Editing a minibinder against a Panagrolaimus LIM protein

The target sequence, from a LIM zinc-binding domain-containing protein of Panagrolaimus: MDFSPPPRTKTCMICKKEIPLGAPTAEVQKQTAHKECFKCAICDCELLQGQCSQDIALAKSDILRAKGPLWFCRNHMMLGAGEKMELLRKKMK

The starting design, a 64-residue minibinder: PSLLERHIERIRTAKKKSVEEYYEYFDELIDEFERRQGRPISPDEYFALNNAMMNQIDKFLDEQ

Backbone model:
Amino acid sequence: MDFSPPPRTKTCMICKKEIPLGAPTAEVQKQTAHKECFKCAICDCELLQGQCSQDIALAKSDILRAKGPLWFCRNHMMLGAGEKMELLRKKMK
Amino acid sequence: PSLLERHIERIRTAKKKSVEEYYEYFDELIDEFERRQGRPISPDEYFALNNAMMNQIDKFLDEQ
Repeated sequence: MDFSPPPRTKTCMICKKEIPLGAPTAEVQKQTAHKECFKCAICDCELLQGQCSQDIALAKSDILRAKGPLWFCRNHMMLGAGEKMELLRKKMK
Repeated sequence: PSLLERHIERIRTAKKKSVEEYYEYFDELIDEFERRQGRPISPDEYFALNNAMMNQIDKFLDEQ
């Protein structure tokens, strides 16, 4: 057993659970997520830095009750908030 | 310079207090751009502004 303190683990910004050391990760804007969690909120496609954006106002909406940040791919990122919300509501059903 | 170039420069000189404030400013800039152009923003225009904003947010975070 190693007698030094263990390295600090990070918390996934999407699911809010601890990320085990060595697990695949994505990092954006100084935040970390499981690579598996860092996907478009609408279509679940992989998100690439420089080809994605988040919608903070929508994530704070009382209507969606999002549990974390909402990230969108280049195909969905420029949709209006109403259209994003409608697509997310349909996906949640 | 074009309206797009002027908006990009406004992003590059922006000084906000948080990542959230940068995203709020971005939304305001998109709305203003569309008003002044009199049409919806194109994907290429949106992408250029988004890239500038993401770069500015990264700079802000590096300065913390």

The site combines a polar loop carrying the target's Q29 and K30, a stretch around its C52 and W71, a helix bearing its I56 and K60, and a greasy pair, M77 and M78. The binder meets it with its second and third helices. All structures and binding effects here come from computation, not measurement. Each mutant is built on, and compared with, the best design so far, called the template.

What happens to binding when the binder carries K17P? Prediction: binding improves. This binder loop position makes no steady contact with the target as lysine or as proline, so contacts don't explain the gain. Proline restricts the backbone and may steady the loop leading into helix 2. K17P joins the template.

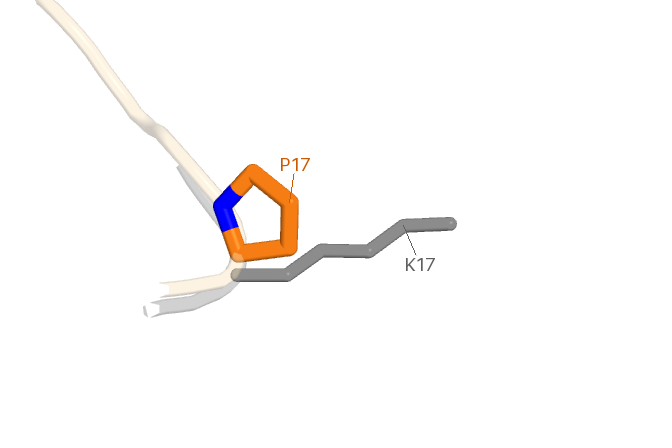
K17P, with no target residue close enough to draw; close-ups show the old side chain in gray, the new in orange and any target residues in blue. Only one of the repeated predictions is pictured each time, with dashes for its possible hydrogen bonds; the text counts only contacts that most of the models share.

Is I30V favourable or unfavourable for binding? Prediction: strongly unfavourable. The binder's I30, in helix 2, has no lasting contact with the target, yet the mutant cannot be placed on it reliably. Valine is one carbon smaller, so the cost may come from looser packing within the binder.

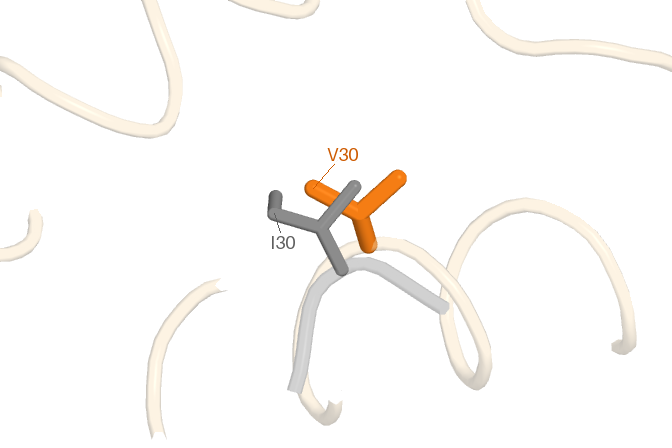
I30V, with no target residue close enough to draw.

Should M54L go into the affinity-maturation round? Prediction: no, it seems to undermine binding. In the template, M54 of helix 3 rests against the target's Q29 and W71. Leucine meets the target's G50 instead, and the binder's N50 loses its hydrogen bond to the target's C52 backbone. A shorter, branched side chain may be unable to reach the tryptophan.

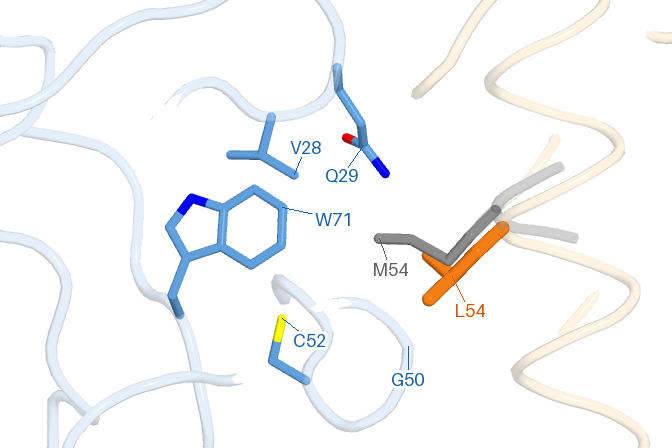
M54L with target residues V28, Q29, G50, C52 and W71.

Any binding penalty from D58E? Prediction: yes, a large one. The binder's D58, in helix 3, only grazes the target's Q29, while the longer glutamate forms a hydrogen bond to that residue's backbone. The contacts don't explain the loss, and a new hydrogen bond is evidently no guarantee of a better design.

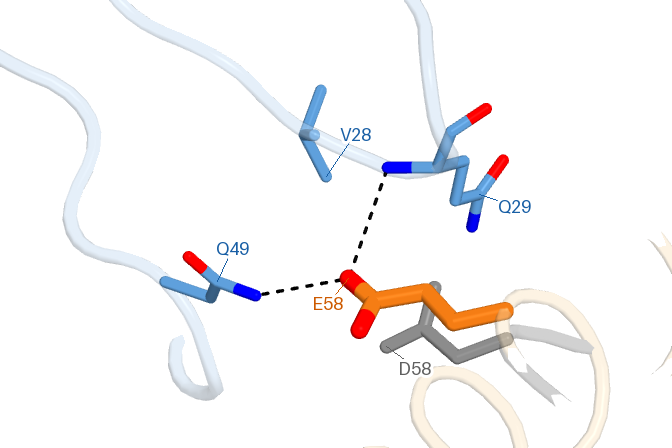
D58E with target residues V28, Q29 and Q49.

Does the M54F mutant bind less or more avidly than the template? Prediction: about equally avidly. Phenylalanine keeps methionine's contacts with the target's Q29 and W71 and adds V28, C52 and S53. Retaining W71 may be why it is tolerated where leucine is not, but the wider footprint brings no clear gain. The template keeps M54.

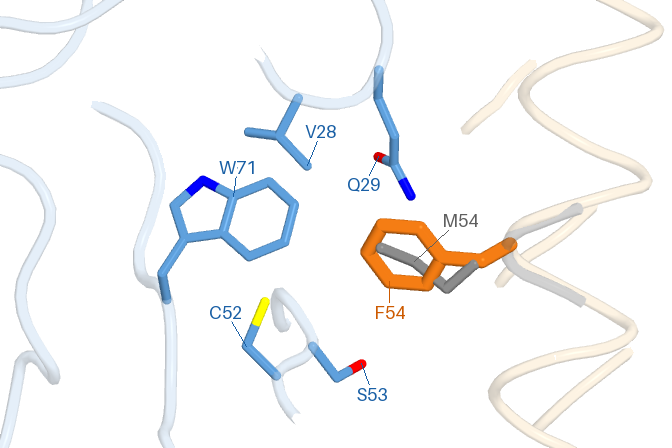
M54F with target residues V28, Q29, C52, S53 and W71.

How does binding respond to Y23M? Prediction: it deteriorates sharply. The binder's Y23, in helix 2, hydrogen-bonds to the target's Q29 and lies against Q29, Q54 and I56. With methionine, no convincing bound arrangement emerges. This partly polar patch probably suits tyrosine's combination of a flat ring and a hydroxyl.

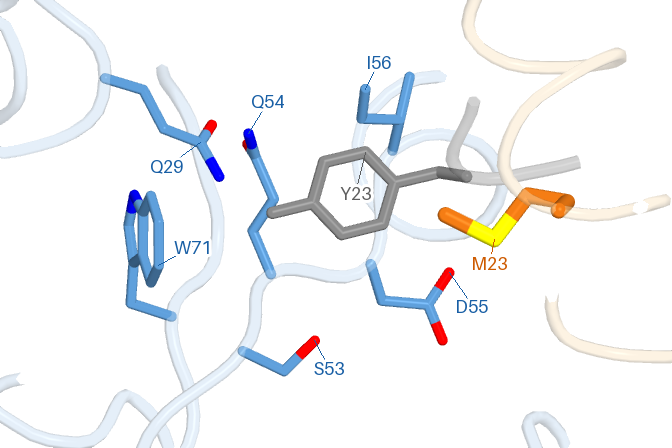
Y23M with target residues including Q29, Q54 and I56.

Are E20M and D62N together favourable or unfavourable? Prediction: very unfavourable. The binder's E20, in helix 2, touches the target's I56 and forms a salt bridge with its K60, while D62, in helix 3, pairs with the target's K30. The mutant has no dependable placement. Removing both negative charges is a plausible cause, though neither edit can be blamed alone.

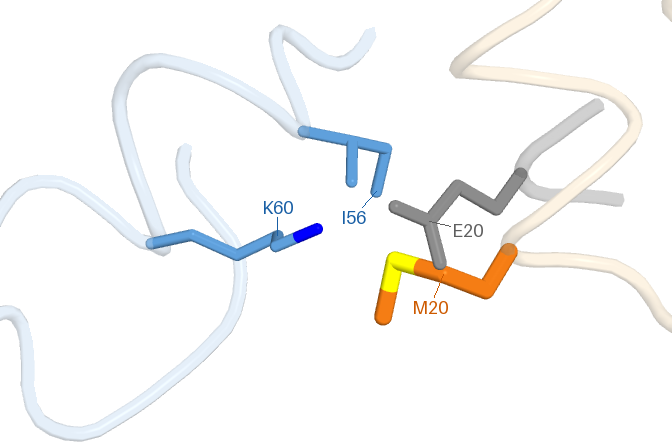
E20M with target residues I56 and K60.

Does L61M belong in the affinity-maturation round? Prediction: no, it seems to undermine binding badly. The binder's L61, late in helix 3, sits against the target's Q29 and K30, and with methionine the complex becomes uncertain. Both side chains are hydrophobic, so leucine's branched, less flexible shape may be what matters.

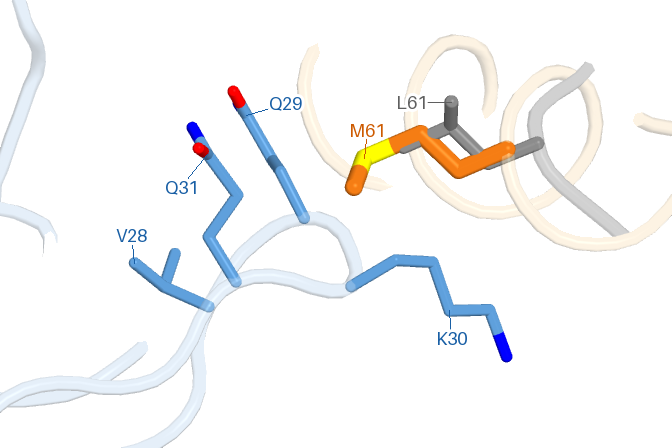
L61M with target residues V28, Q29, K30 and Q31.

Is there a binding cost to P43I? Prediction: yes, a heavy one. The binder's P43 lies at the start of helix 3, against the target's M78. Isoleucine could offer a greasy surface too, yet the mutant finds no reliable fit. Proline may be shaping the beginning of the helix as well as making contact.

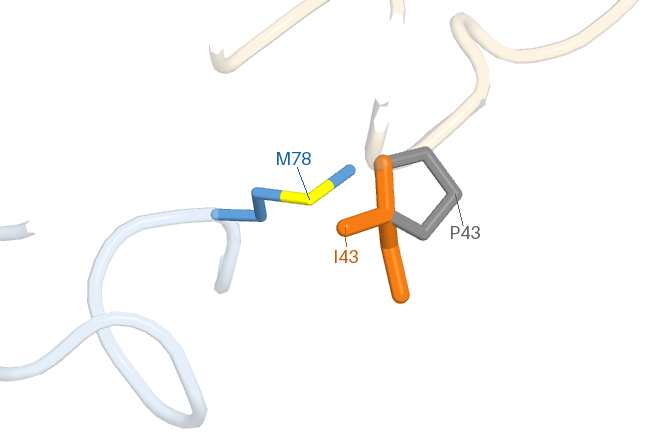
P43I with target residue M78.

Does the P43F mutant hold the target less or more avidly than the template? Prediction: far less avidly. With an aromatic ring replacing the proline beside the target's M78, the binding mode is again unresolved. Two different larger hydrophobes fare poorly, suggesting that proline's compactness or fixed backbone counts for more than added surface.

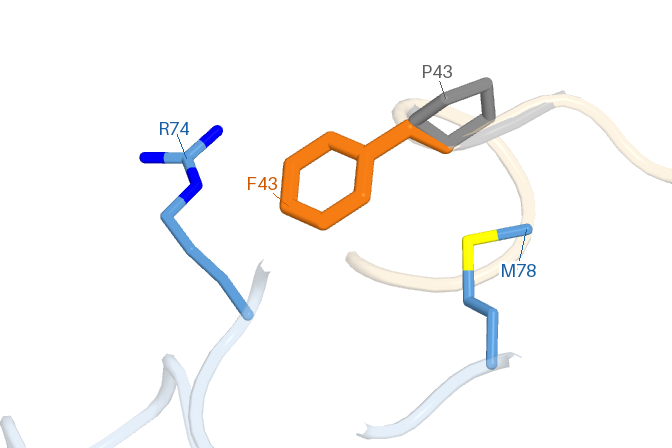
P43F with target residues R74 and M78.

What happens to binding with E20D and E63K together? Prediction: it deteriorates. The binder's shorter D20 loses the salt bridge to the target's K60 and only brushes I56. Binder position 63, in helix 3, has no steady target contact either way. The binder's D27 also ends up near the target's like-charged D55. Lost reach and new repulsion could explain the drop, but the edits are not tested separately.

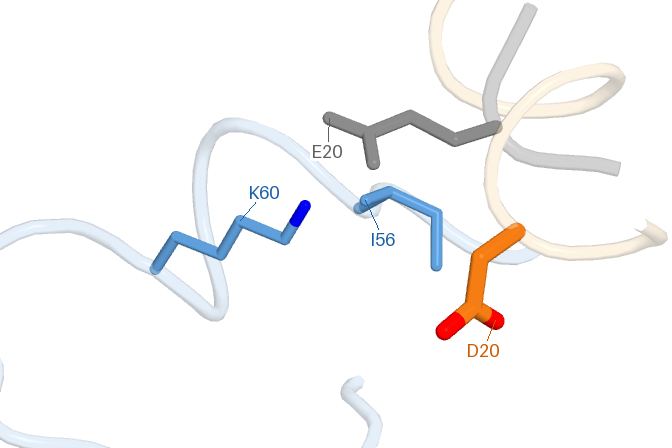
E20D with target residues I56 and K60.

Is I57K favourable or unfavourable? Prediction: strongly unfavourable. The binder's I57, in helix 3, leans on the target's Q29, and the lysine mutant has no trustworthy position on the target. A flexible, charged side chain probably packs less well here, and the target's neighbouring K30 might repel it.

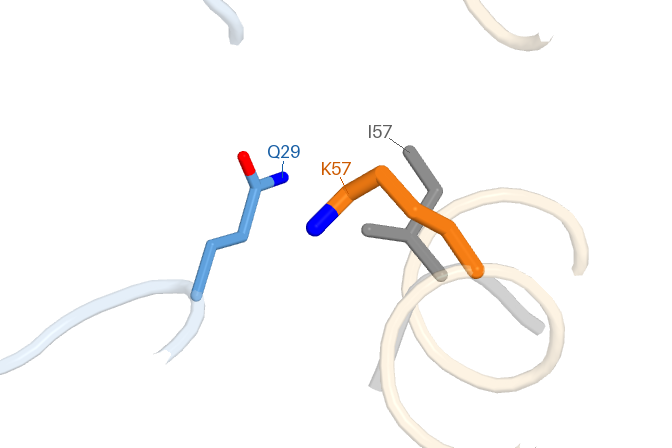
I57K with target residue Q29.

Should Y46N be taken into affinity maturation? Prediction: no, it appears to weaken binding greatly. The binder's Y46, in helix 3, covers the target's M77 and M78 and hydrogen-bonds to the M77 backbone. Asparagine leaves the docking in doubt. Methionines pack well against aromatic rings, and a small amide probably cannot replace that surface.

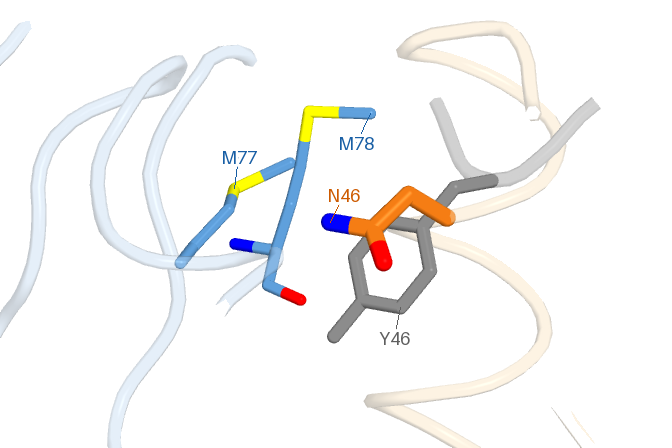
Y46N with target residues M77 and M78.

Any binding penalty from K16P? Prediction: none, it's a bonus. Neither lysine nor proline at this binder loop position engages the target steadily, so the contacts offer no explanation. A proline next to P17 may stiffen the loop further, or removing another lysine may ease local charge crowding. The template now carries K16P and K17P.

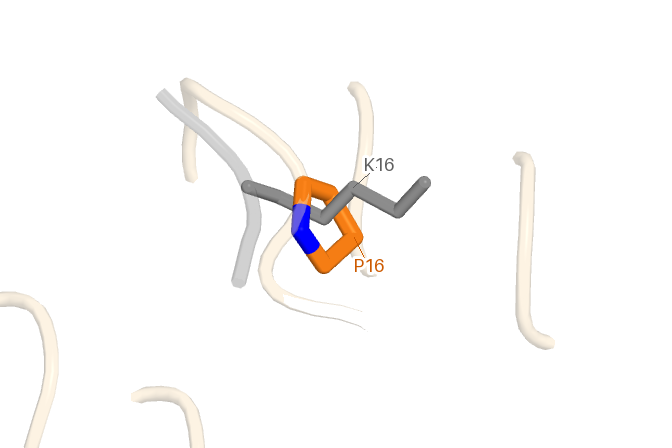
K16P, with no target residue close enough to draw.

Is the D58Y mutant a less or more avid binder than the template? Prediction: much less avid. Aspartate makes only glancing contact with the target's Q29, and tyrosine yields no well-defined complex. Since glutamate keeps the charge and also does badly, aspartate's small size or geometry may matter.

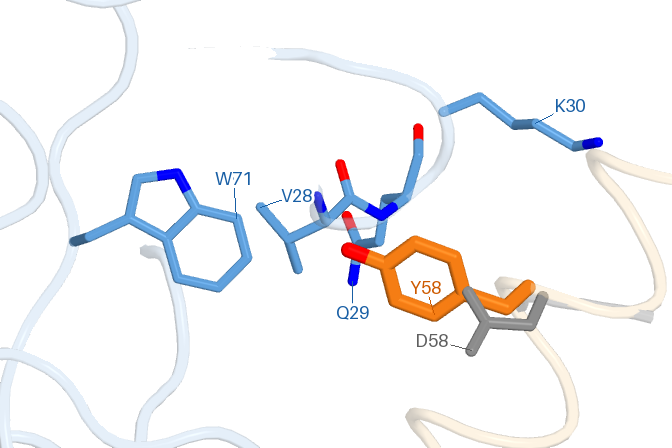
D58Y with target residues V28, Q29, K30 and W71.

What do T13K and D62E together do to binding? Prediction: binding deteriorates. Binder position 13, in helix 1, has no regular target contact before or after, and E62 keeps the salt bridge that D62 makes with the target's K30. The contacts leave the loss unexplained, and either edit could be responsible.

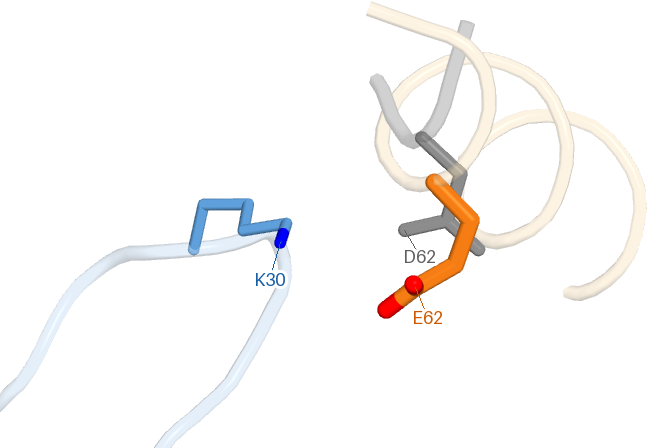
D62E with target residue K30.

Is Y23Q favourable or unfavourable for binding? Prediction: highly unfavourable. Glutamine loses tyrosine's hydrogen bond to the target's Q29 and merely skims Q54, D55 and I56, and the binder shifts on the target. Taken with Y23M, this suggests that neither polarity nor greasiness alone replaces tyrosine.

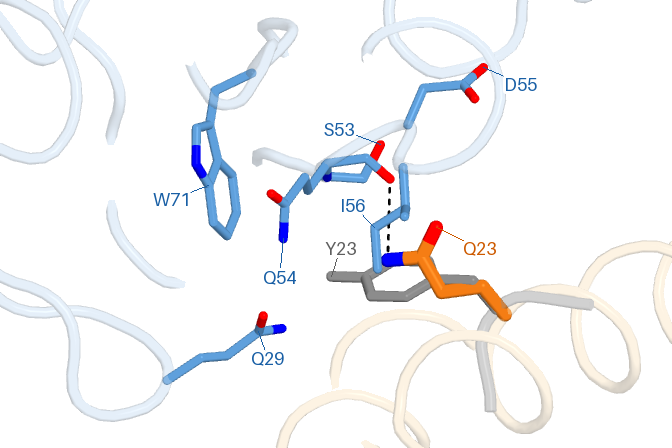
Y23Q with target residues including Q29, Q54, D55 and I56.

Should affinity maturation include D58P? Prediction: no, it seems to damage binding severely. Aspartate's light touch on the target's Q29 gives way to a complex that cannot be modelled with confidence. Unlike binder positions 16 and 17, this one lies within a helix, where proline probably disrupts backbone hydrogen bonding as well as removing whatever aspartate contributes.

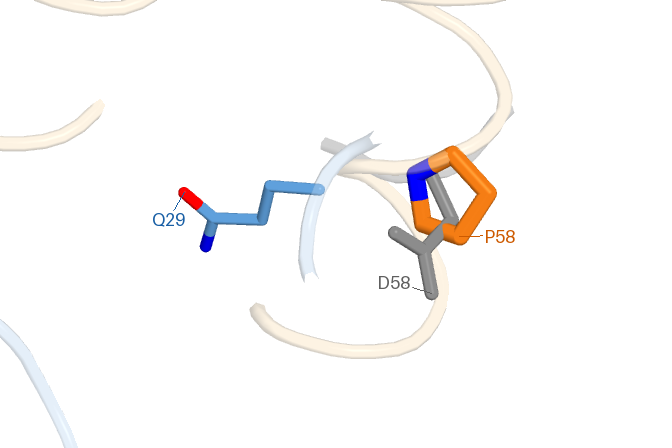
D58P with target residue Q29.

Any binding penalty from S42I and M54F together? Prediction: none, they bring a gain. Binder position 42, in the loop before helix 3, just grazes the target's M78 as serine or isoleucine. F54 lies against the target's S53 and W71, where M54 meets Q29 and W71. M54F alone looks neutral on an earlier template, which hints at a role for S42I or the combination, but S42I is never tested alone. Both edits are kept.

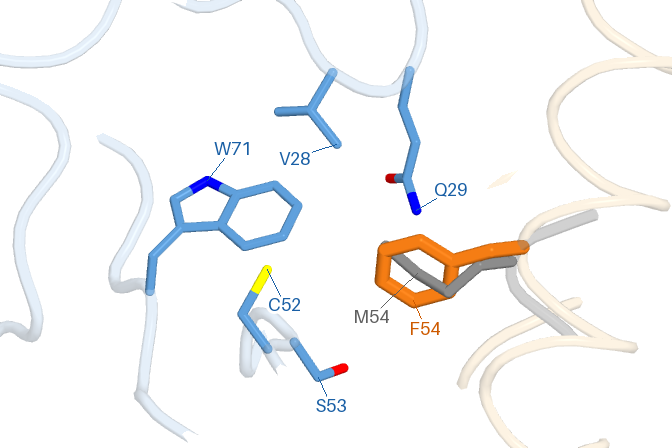
M54F with target residues V28, Q29, C52, S53 and W71.

The best design carries K16P, K17P, S42I and M54F. It is predicted to bind far better than the starting design, and its interface is modelled with confidence.

Its sequence is: PSLLERHIERIRTAKPPSVEEYYEYFDELIDEFERRQGRPIIPDEYFALNNAMFNQIDKFLDEQ

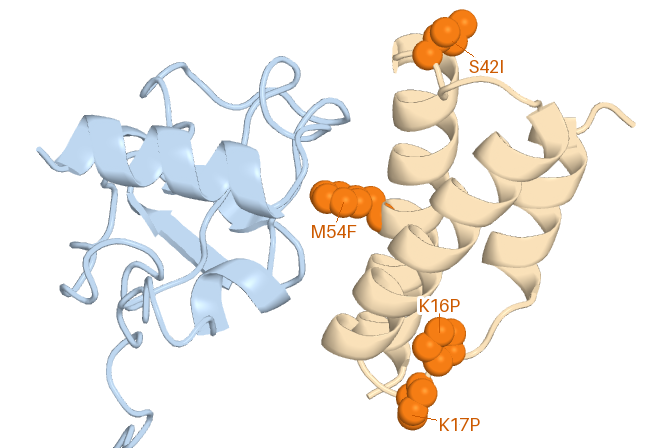
The final complex, with the target in pale blue, the binder in pale orange and side chains that differ from the start as orange spheres.

So what does this target want from a binder? On helix 2, the predictions favour tyrosine at 23, packing against the target's Q29, Q54 and I56 and hydrogen-bonding to both glutamines, and glutamate at 20, long enough to reach the target's K60. Early in helix 3, they favour compact P43 against the target's M78 and aromatic Y46 over both methionines. The binder's F47 and N50, never edited, also meet the target's M77, with N50 bonding to the target's C52 backbone.

Further along, the predictions favour methionine or phenylalanine at binder position 54 to reach the target's W71, branched hydrophobes at 57 and 61 against the target's Q29 loop, aspartate at 58, and an acid at 62 facing the target's K30. Away from the interface, they favour loop prolines at 16 and 17 and keeping I30, while I42 is supported only alongside F54. They argue against replacing either interface tyrosine, neutralising both salt-bridging acids, enlarging P43, or putting leucine at 54, lysine at 57 or proline at 58. Even conservative swaps such as I30V, D58E and L61M carry large predicted costs.